Side-chain swaps in an antibody Fv against a putative monooxygenase

The target was a putative monooxygenase from Pseudomonadota: MPKPHTVIVVLEARAGKEQALASGLKAVVKPSRSEDTCLEYRLHQNSDNPTQFVLYEQWESREKYQEQFTKLIL

The starting Fv, with its heavy and light chains each numbered sequentially, was: VH: QVQLVESGGGLIQPGGSLRLSCAASGFTLSRREMSWVRQAPGKGLEWVSVITKDGNIYYADSVKGRFTISRDNSKNTLYLQMNSLRAEDTAVYYCARIIYESTTFKYWGQGTLVTVSS VL: QSALTQPPSASGSPGQSVTISCTGTSSGNIGDNPVSWYQQHPGKAPKLMIYEDSYRLSGVPDRFSGSKSGNTASLTVSGLQAEDEADYYCSSSDDSDYSAVFGGGTKLTVL

In silico complex, binder last:
Amino acid sequence: MPKPHTVIVVLEARAGKEQALASGLKAVVKPSRSEDTCLEYRLHQNSDNPTQFVLYEQWESREKYQEQFTKLIL
Amino acid sequence: QVQLVESGGGLIQPGGSLRLSCAASGFTLSRREMSWVRQAPGKGLEWVSVITKDGNIYYADSVKGRFTISRDNSKNTLYLQMNSLRAEDTAVYYCARIIYESTTFKYWGQGTLVTVSS
Amino acid sequence: QSALTQPPSASGSPGQSVTISCTGTSSGNIGDNPVSWYQQHPGKAPKLMIYEDSYRLSGVPDRFSGSKSGNTASLTVSGLQAEDEADYYCSSSDDSDYSAVFGGGTKLTVL
């Protein structure tokens, strides 16, 4: 049984672009959670620095994460 | 590729017991939130129970104390132990897989019929 | 009593549009909780169509759409086809976020 694959994505918005980045990230959370191989998908914003965002993702395996990433860019 | 297959339904007298099984394939059941949902003949859907991936367990009030949800990770199988069965428990019982952090049922089995009758 | 109210039936002719409503009662709060929609053909398991109010599950035709305003969610089926004849259930969560509540269902007849 492949072990779960955790991905932590750290993103920083350019000054004045915080809302645009937040909106774009929020729009992918729900579809990502609906994917067959997604185990967790959470968006966090740093309350002390609102330009900083973290996506915490967990997938069934590294291979399944890579397949999902390829699907999104195609 | 995801498949859920329920079994163990049948005819039982009031006060009896049955254990339903839900065999999962195409995913690791213990990594998912899983639920039982039932439907009385000719009636609507009713949520029965859920086991979260963290192992927390919740029941509808109508079955609390009589039904027990569990899983066997080695068999990739979800169970519903039903005790003290009543006529109102007569239904098709569905096993369902939940979308993470929701009460949305993405995958359903075919269902298994439980009839509780004298 | 159901926490979510749906009309018991709806009908339309092929090619028309039909909208099925789902309204929270005093024990159901749709305004703050996401709504899902399921299609169920006779003798079959329910099938998820719409989740999180308006997201269409992959593979569901785009003639199915969901929306929500206030404490009422709606499923609209446009370009009605014979295979759309089925029961439709809305669903949401209660305060716990772990238990689902369902509407009573709507039987859609294609004339």

All structures and binding effects described here came from computational prediction, not from experiments at the bench.

The first design changed light isoleucine 30 to leucine, at a CDR-L1 position that had no consistent contact with the target. The swap was predicted to be tolerated, with binding essentially unchanged. Leucine did not engage the target either, so rearranging the branches of this side chain probably mattered little. The starting Fv remained the baseline, the best design so far.

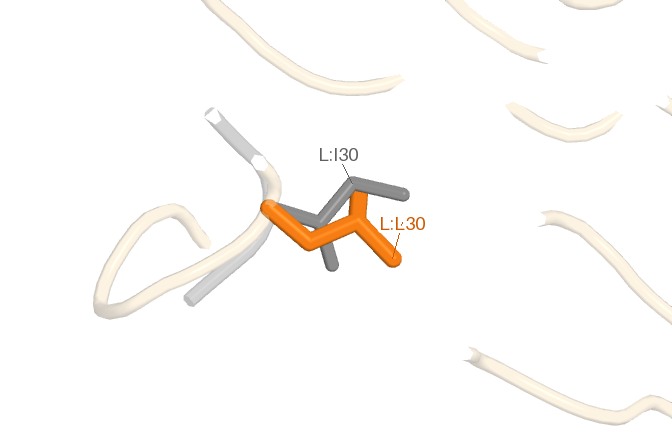
Light isoleucine 30 to leucine, with the old side chain gray and the new one orange; target residues, blue in close-ups, are too distant to appear here. The close-ups each come from a single predicted structure, whose polar contacts are dashed; only those that persist from model to model count as bonds in the text.

The second design changed heavy tyrosine 100 to arginine in CDR-H3. The tyrosine lay against target Arg33, Leu39, Glu40 and Arg42. This variant was predicted to bind more weakly and was set aside. It could not be placed reliably on the target, so its contacts were unknown. Plausibly, a flexible, positively charged side chain was a poor substitute for a flat ring beside the target's own arginines.

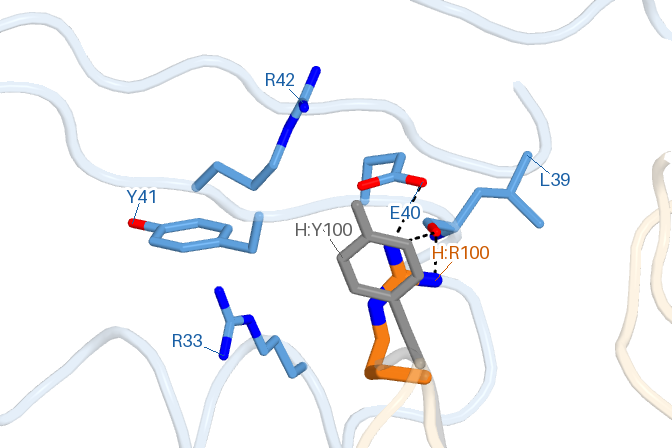
Heavy tyrosine 100 to arginine, with target Arg33, Leu39, Glu40, Tyr41 and Arg42.

Next door, the third design changed heavy isoleucine 99 to serine. The isoleucine rested on Arg33 and Ser34 in a target helix. The modelled interaction got weaker, and no dependable bound arrangement emerged. Serine is small and polar, and probably could not replace the hydrocarbon surface that isoleucine presented to the helix.

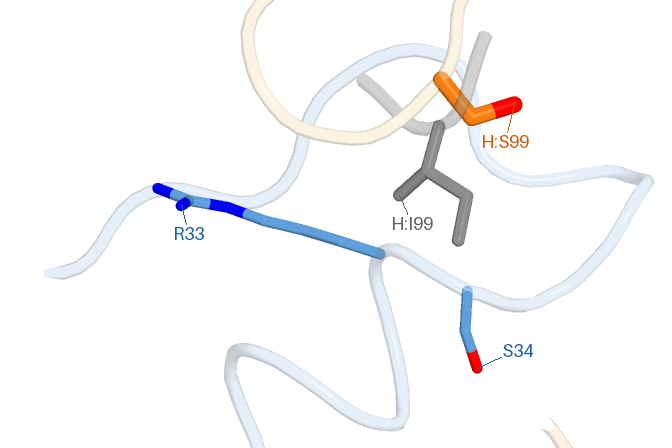
Heavy isoleucine 99 to serine, with target Arg33 and Ser34.

The fourth design changed heavy arginine 31 to phenylalanine in CDR-H1. The arginine touched target Met1, Pro4 and Leu39, hydrogen-bonded to the backbone of Pro2 and Glu60, and formed a salt bridge with Glu60. The swap was predicted to impair binding, and the geometry of the complex became uncertain. Phenylalanine has neither a charge nor a hydrogen-bonding group, and its ring apparently offered too little in exchange.

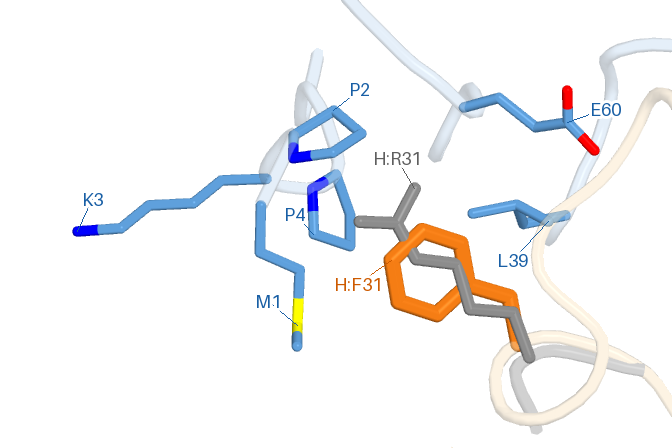
Heavy arginine 31 to phenylalanine, with target Met1 through Pro4, Leu39 and Glu60.

The fifth design changed heavy arginine 32 to histidine, also in CDR-H1. This arginine hydrogen-bonded to the backbone of target Asp36 and Cys38, leaned on Leu39 and paired its charge with Glu60. The variant was predicted to bind worse and had no well-defined position on the target. Histidine, shorter and mostly neutral, was probably unable to span those partners. The starting Fv was still the baseline.

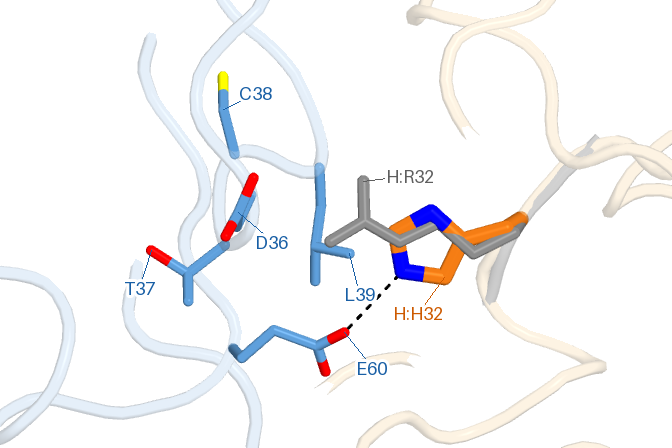
Heavy arginine 32 to histidine, with target Asp36 through Leu39 and Glu60.

The sixth design changed heavy tyrosine 107 to tryptophan at the end of CDR-H3, where the tyrosine touched and hydrogen-bonded to target Asp36. The modelled interaction got stronger. Tryptophan kept both kinds of contact with Asp36 and also reached target Ser34, while heavy Val2 settled against Asp36. Elsewhere, heavy Lys53 lost its close packing with target Glu40, and light Tyr51 its hydrogen bond to target Ser34. A better local fit around the target's Asp36 loop may have outweighed these losses. This design became the baseline.

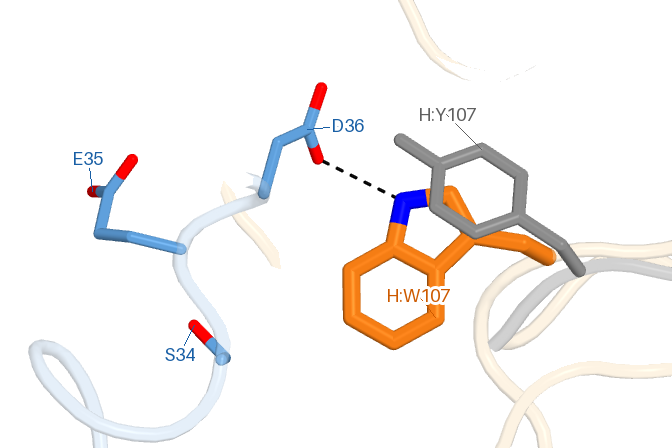
Heavy tyrosine 107 to tryptophan, with target Ser34, Glu35 and Asp36.

The seventh design combined heavy isoleucine 99 to threonine with heavy glutamate 101 to lysine, both in CDR-H3. The isoleucine contacted target Arg33 and Ser34, and the glutamate formed a salt bridge with Arg33. The pair was predicted to be severely damaging and was dropped. No trustworthy complex was obtained, but lysine would have put a positive charge beside target Arg33, and threonine would have offered less nonpolar surface. Their separate effects could not be distinguished.

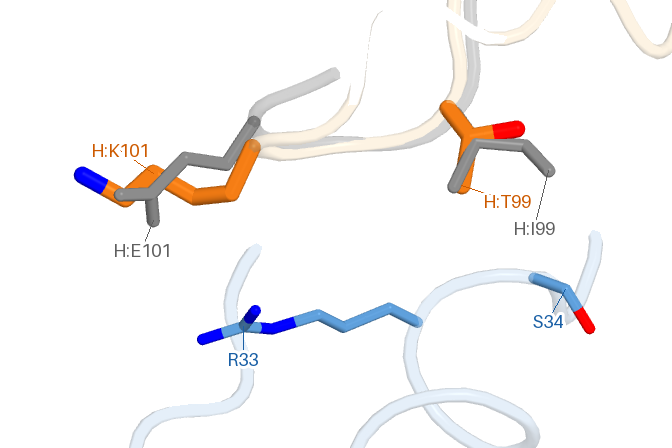
Heavy isoleucine 99 to threonine and glutamate 101 to lysine, with target Arg33 and Ser34.

The eighth design changed heavy arginine 31 to tyrosine. In the baseline, the arginine touched target Pro4 and Leu39, bonded to the Pro2 backbone and formed a salt bridge with Glu60. The variant was predicted to bind about equally well and was not kept. Tyrosine retained only the contacts with Pro4 and Leu39. Meanwhile, heavy Thr28 gained hydrogen bonds to target Glu60, and heavy Tyr100 lost its hydrogen bond to target Arg42. Ring packing and a new partner for Glu60 may have offset the missing charge.

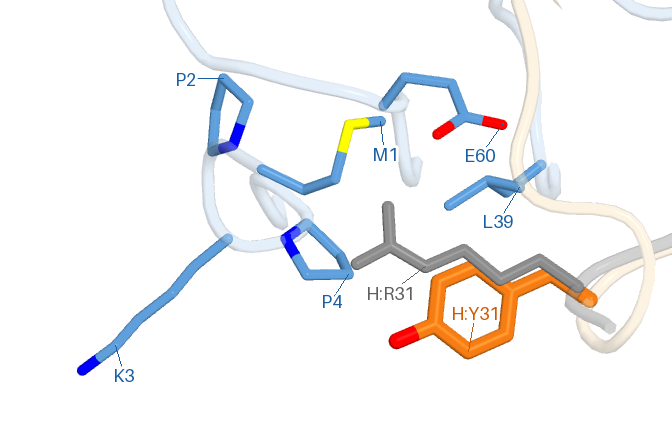
Heavy arginine 31 to tyrosine, with target Met1 through Pro4, Leu39 and Glu60.

The ninth design changed heavy arginine 32 to aspartate, replacing the side chain that linked target Asp36, Cys38, Leu39 and Glu60. It was predicted to bind far more weakly, and its placement was unresolved. A short, negative side chain was likely ill suited to backbone carbonyls and a glutamate. Together with the histidine result, this suggested a need for arginine's reach and positive charge.

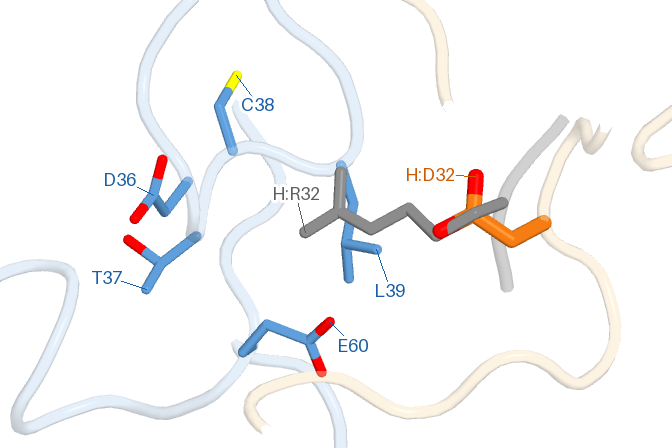
Heavy arginine 32 to aspartate, overlaid on the earlier design's pose, with target Asp36 through Leu39 and Glu60.

The tenth design changed heavy tryptophan 107 to asparagine. The tryptophan covered target Ser34 and Asp36 and hydrogen-bonded to the latter. The strength of the modelled interaction hardly changed. Asparagine only grazed Asp36, but heavy Arg97 gained close contact and a salt bridge with that target residue. Light Tyr51 recovered its hydrogen bond to target Ser34, while heavy Ile99 lost contact with target Arg33. Neighbors apparently compensated, so a large ring was not the only way to engage this loop. The baseline kept tryptophan.

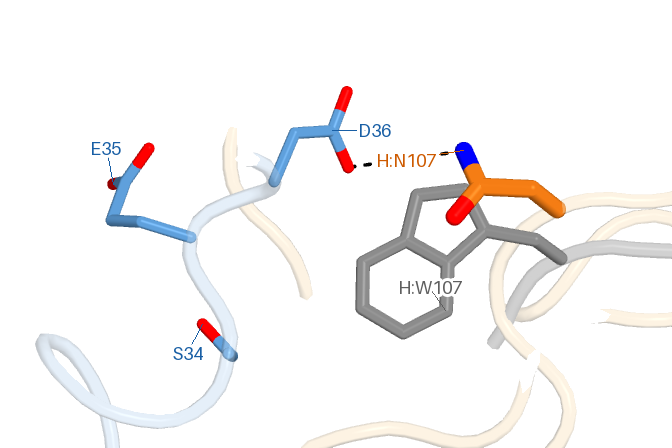
Heavy tryptophan 107 to asparagine, with target Ser34, Glu35 and Asp36.

The eleventh design paired heavy arginine 31 to serine with heavy tyrosine 100 to phenylalanine. The arginine engaged target Pro2, Pro4, Leu39 and Glu60; the tyrosine lay on target Arg33, Leu39 and Glu40 and hydrogen-bonded to Arg42. This variant was predicted to bind much worse, leaving no credible structure to inspect. Serine removed bulk and charge, and phenylalanine removed a hydroxyl. Either loss, or both, could have been responsible.

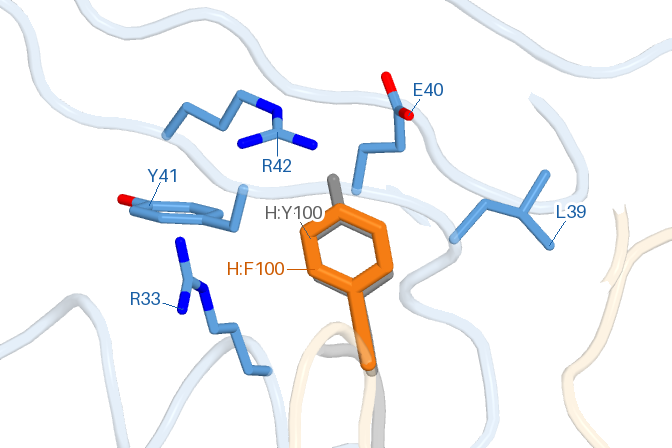
Heavy tyrosine 100 to phenylalanine, one of the paired swaps, with target Arg33 and Leu39 through Arg42.

The twelfth design changed light glutamate 52 to glutamine in CDR-L2. The glutamate sat against Lys30 of the target helix and formed a salt bridge with it. The swap was predicted to impair binding sharply, and the Fv could no longer be positioned with confidence. Because glutamine has nearly the same shape but is neutral, the lost charge was the likeliest cause.

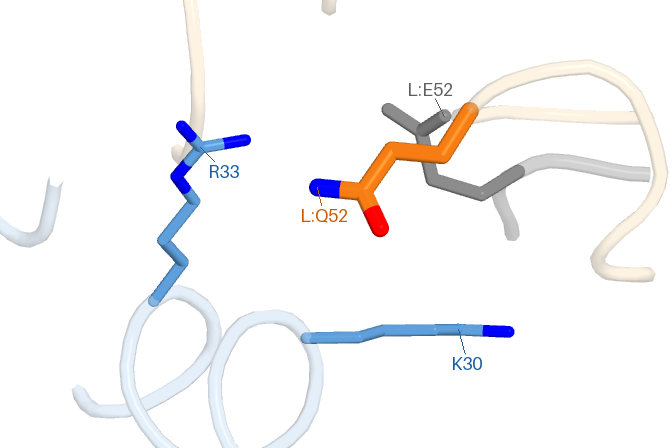
Light glutamate 52 to glutamine, with target Lys30 and Arg33.

The thirteenth design combined heavy tyrosine 100 to tryptophan with a framework swap, light tyrosine 51 to phenylalanine. The heavy tyrosine contacted target Arg33, Leu39, Glu40 and Arg42, and the light one target Lys30 and Ser34. The variant was predicted to bind more tightly. Tryptophan added target Tyr41 to its neighbors and rested against Arg42 without the former hydrogen bond, while heavy Glu101 gained a salt bridge to Arg42. Phenylalanine kept its predecessor's contacts. The broader tryptophan ring was a plausible contributor, but neither swap was tried alone. Both joined heavy Trp107 in the baseline.

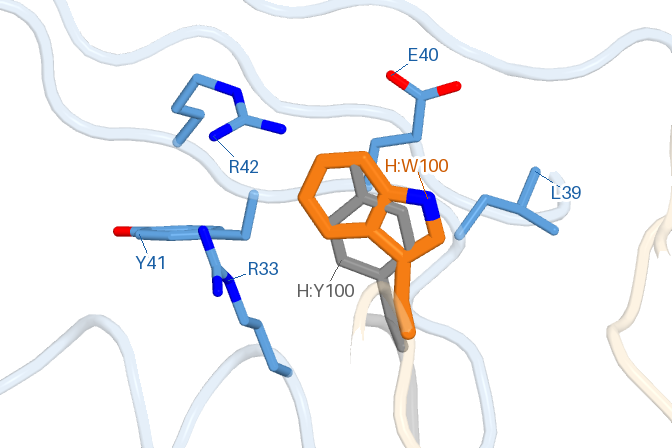
Heavy tyrosine 100 to tryptophan, one of the paired swaps, with target Arg33 and Leu39 through Arg42.

The fourteenth design changed heavy arginine 31 to tryptophan. Here the arginine touched target Pro4 and Leu39, bonded to the backbone of Pro2 and Glu60, and formed a salt bridge with Glu60. The swap was predicted to be advantageous. Tryptophan gave up those polar bonds but spread across target Pro2, Lys3, Pro4, Leu39 and Glu60. Heavy Thr28 left target Met1 and hydrogen-bonded to Glu60. Since those bonds had also appeared with tyrosine, wider coverage probably set tryptophan apart, although each aromatic residue had been tried on a different baseline. The swap was carried forward.

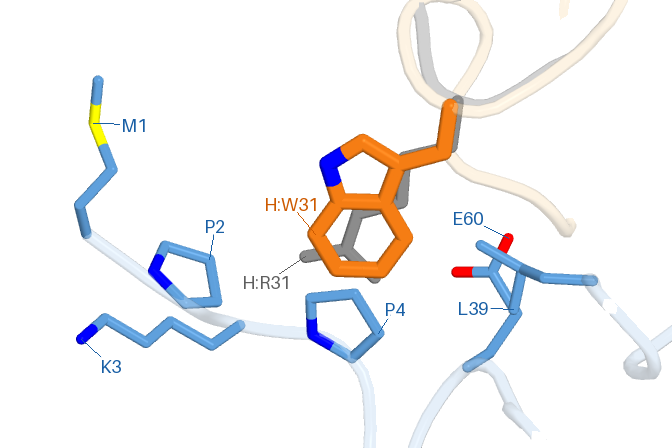
Heavy arginine 31 to tryptophan, with target Met1 through Pro4, Leu39 and Glu60.

The fifteenth design repeated light isoleucine 30 to leucine on this baseline, where the isoleucine still had no lasting target contact. Predicted binding stayed about the same. Leucine again lay outside the interface, the likely reason, and was not adopted.

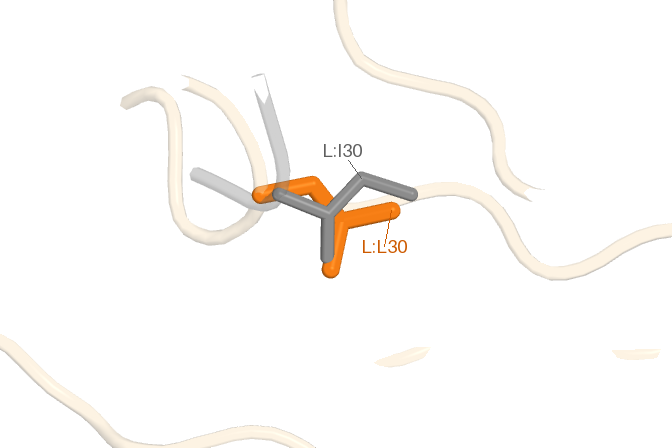
Light isoleucine 30 to leucine, with no target residue near enough to show.

The best design overall was the fourteenth, carrying heavy Trp31, Trp100 and Trp107 and light Phe51. It was predicted to bind far better than the starting Fv, with moderate confidence in the modelled interface.

Its sequence was: VH: QVQLVESGGGLIQPGGSLRLSCAASGFTLSWREMSWVRQAPGKGLEWVSVITKDGNIYYADSVKGRFTISRDNSKNTLYLQMNSLRAEDTAVYYCARIIWESTTFKWWGQGTLVTVSS VL: QSALTQPPSASGSPGQSVTISCTGTSSGNIGDNPVSWYQQHPGKAPKLMIFEDSYRLSGVPDRFSGSKSGNTASLTVSGLQAEDEADYYCSSSDDSDYSAVFGGGTKLTVL

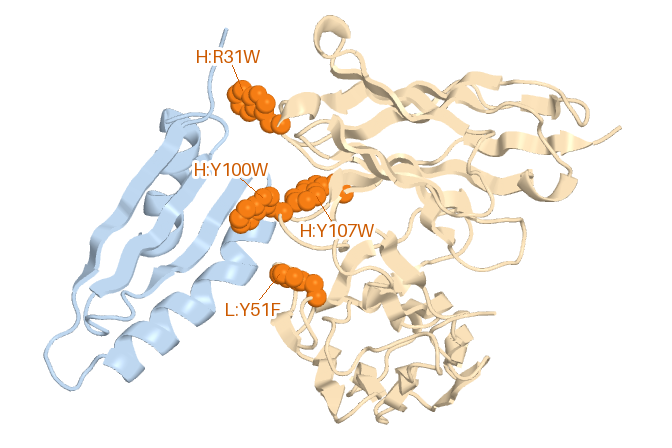
The final complex, with the target pale blue, the Fv pale orange and the side chains that differ from the start as orange spheres.

Taken together, the predictions favored broad aromatic surfaces alongside well-matched charges. Tryptophan suited heavy position 31, over the target's N-terminal segment and Leu39, and heavy position 100, along the target strand from Leu39 to Arg42, although the latter was tried only with light Phe51. At heavy position 107, near target Asp36, tryptophan improved on tyrosine, but asparagine did about as well. Light position 30 appeared to offer little.

The predictions also favored keeping heavy Arg32 for the target's loop backbone and Glu60, light Glu52 opposite target Lys30, and nonpolar heavy Ile99 against the helix. Heavy Glu101 appeared well matched to target Arg33 and Arg42, though it was never changed alone. The changes to avoid were removing or reversing those charges, a small polar residue at heavy 99, arginine at heavy 100, phenylalanine at heavy 31, and heavy Ser31 combined with heavy Phe100.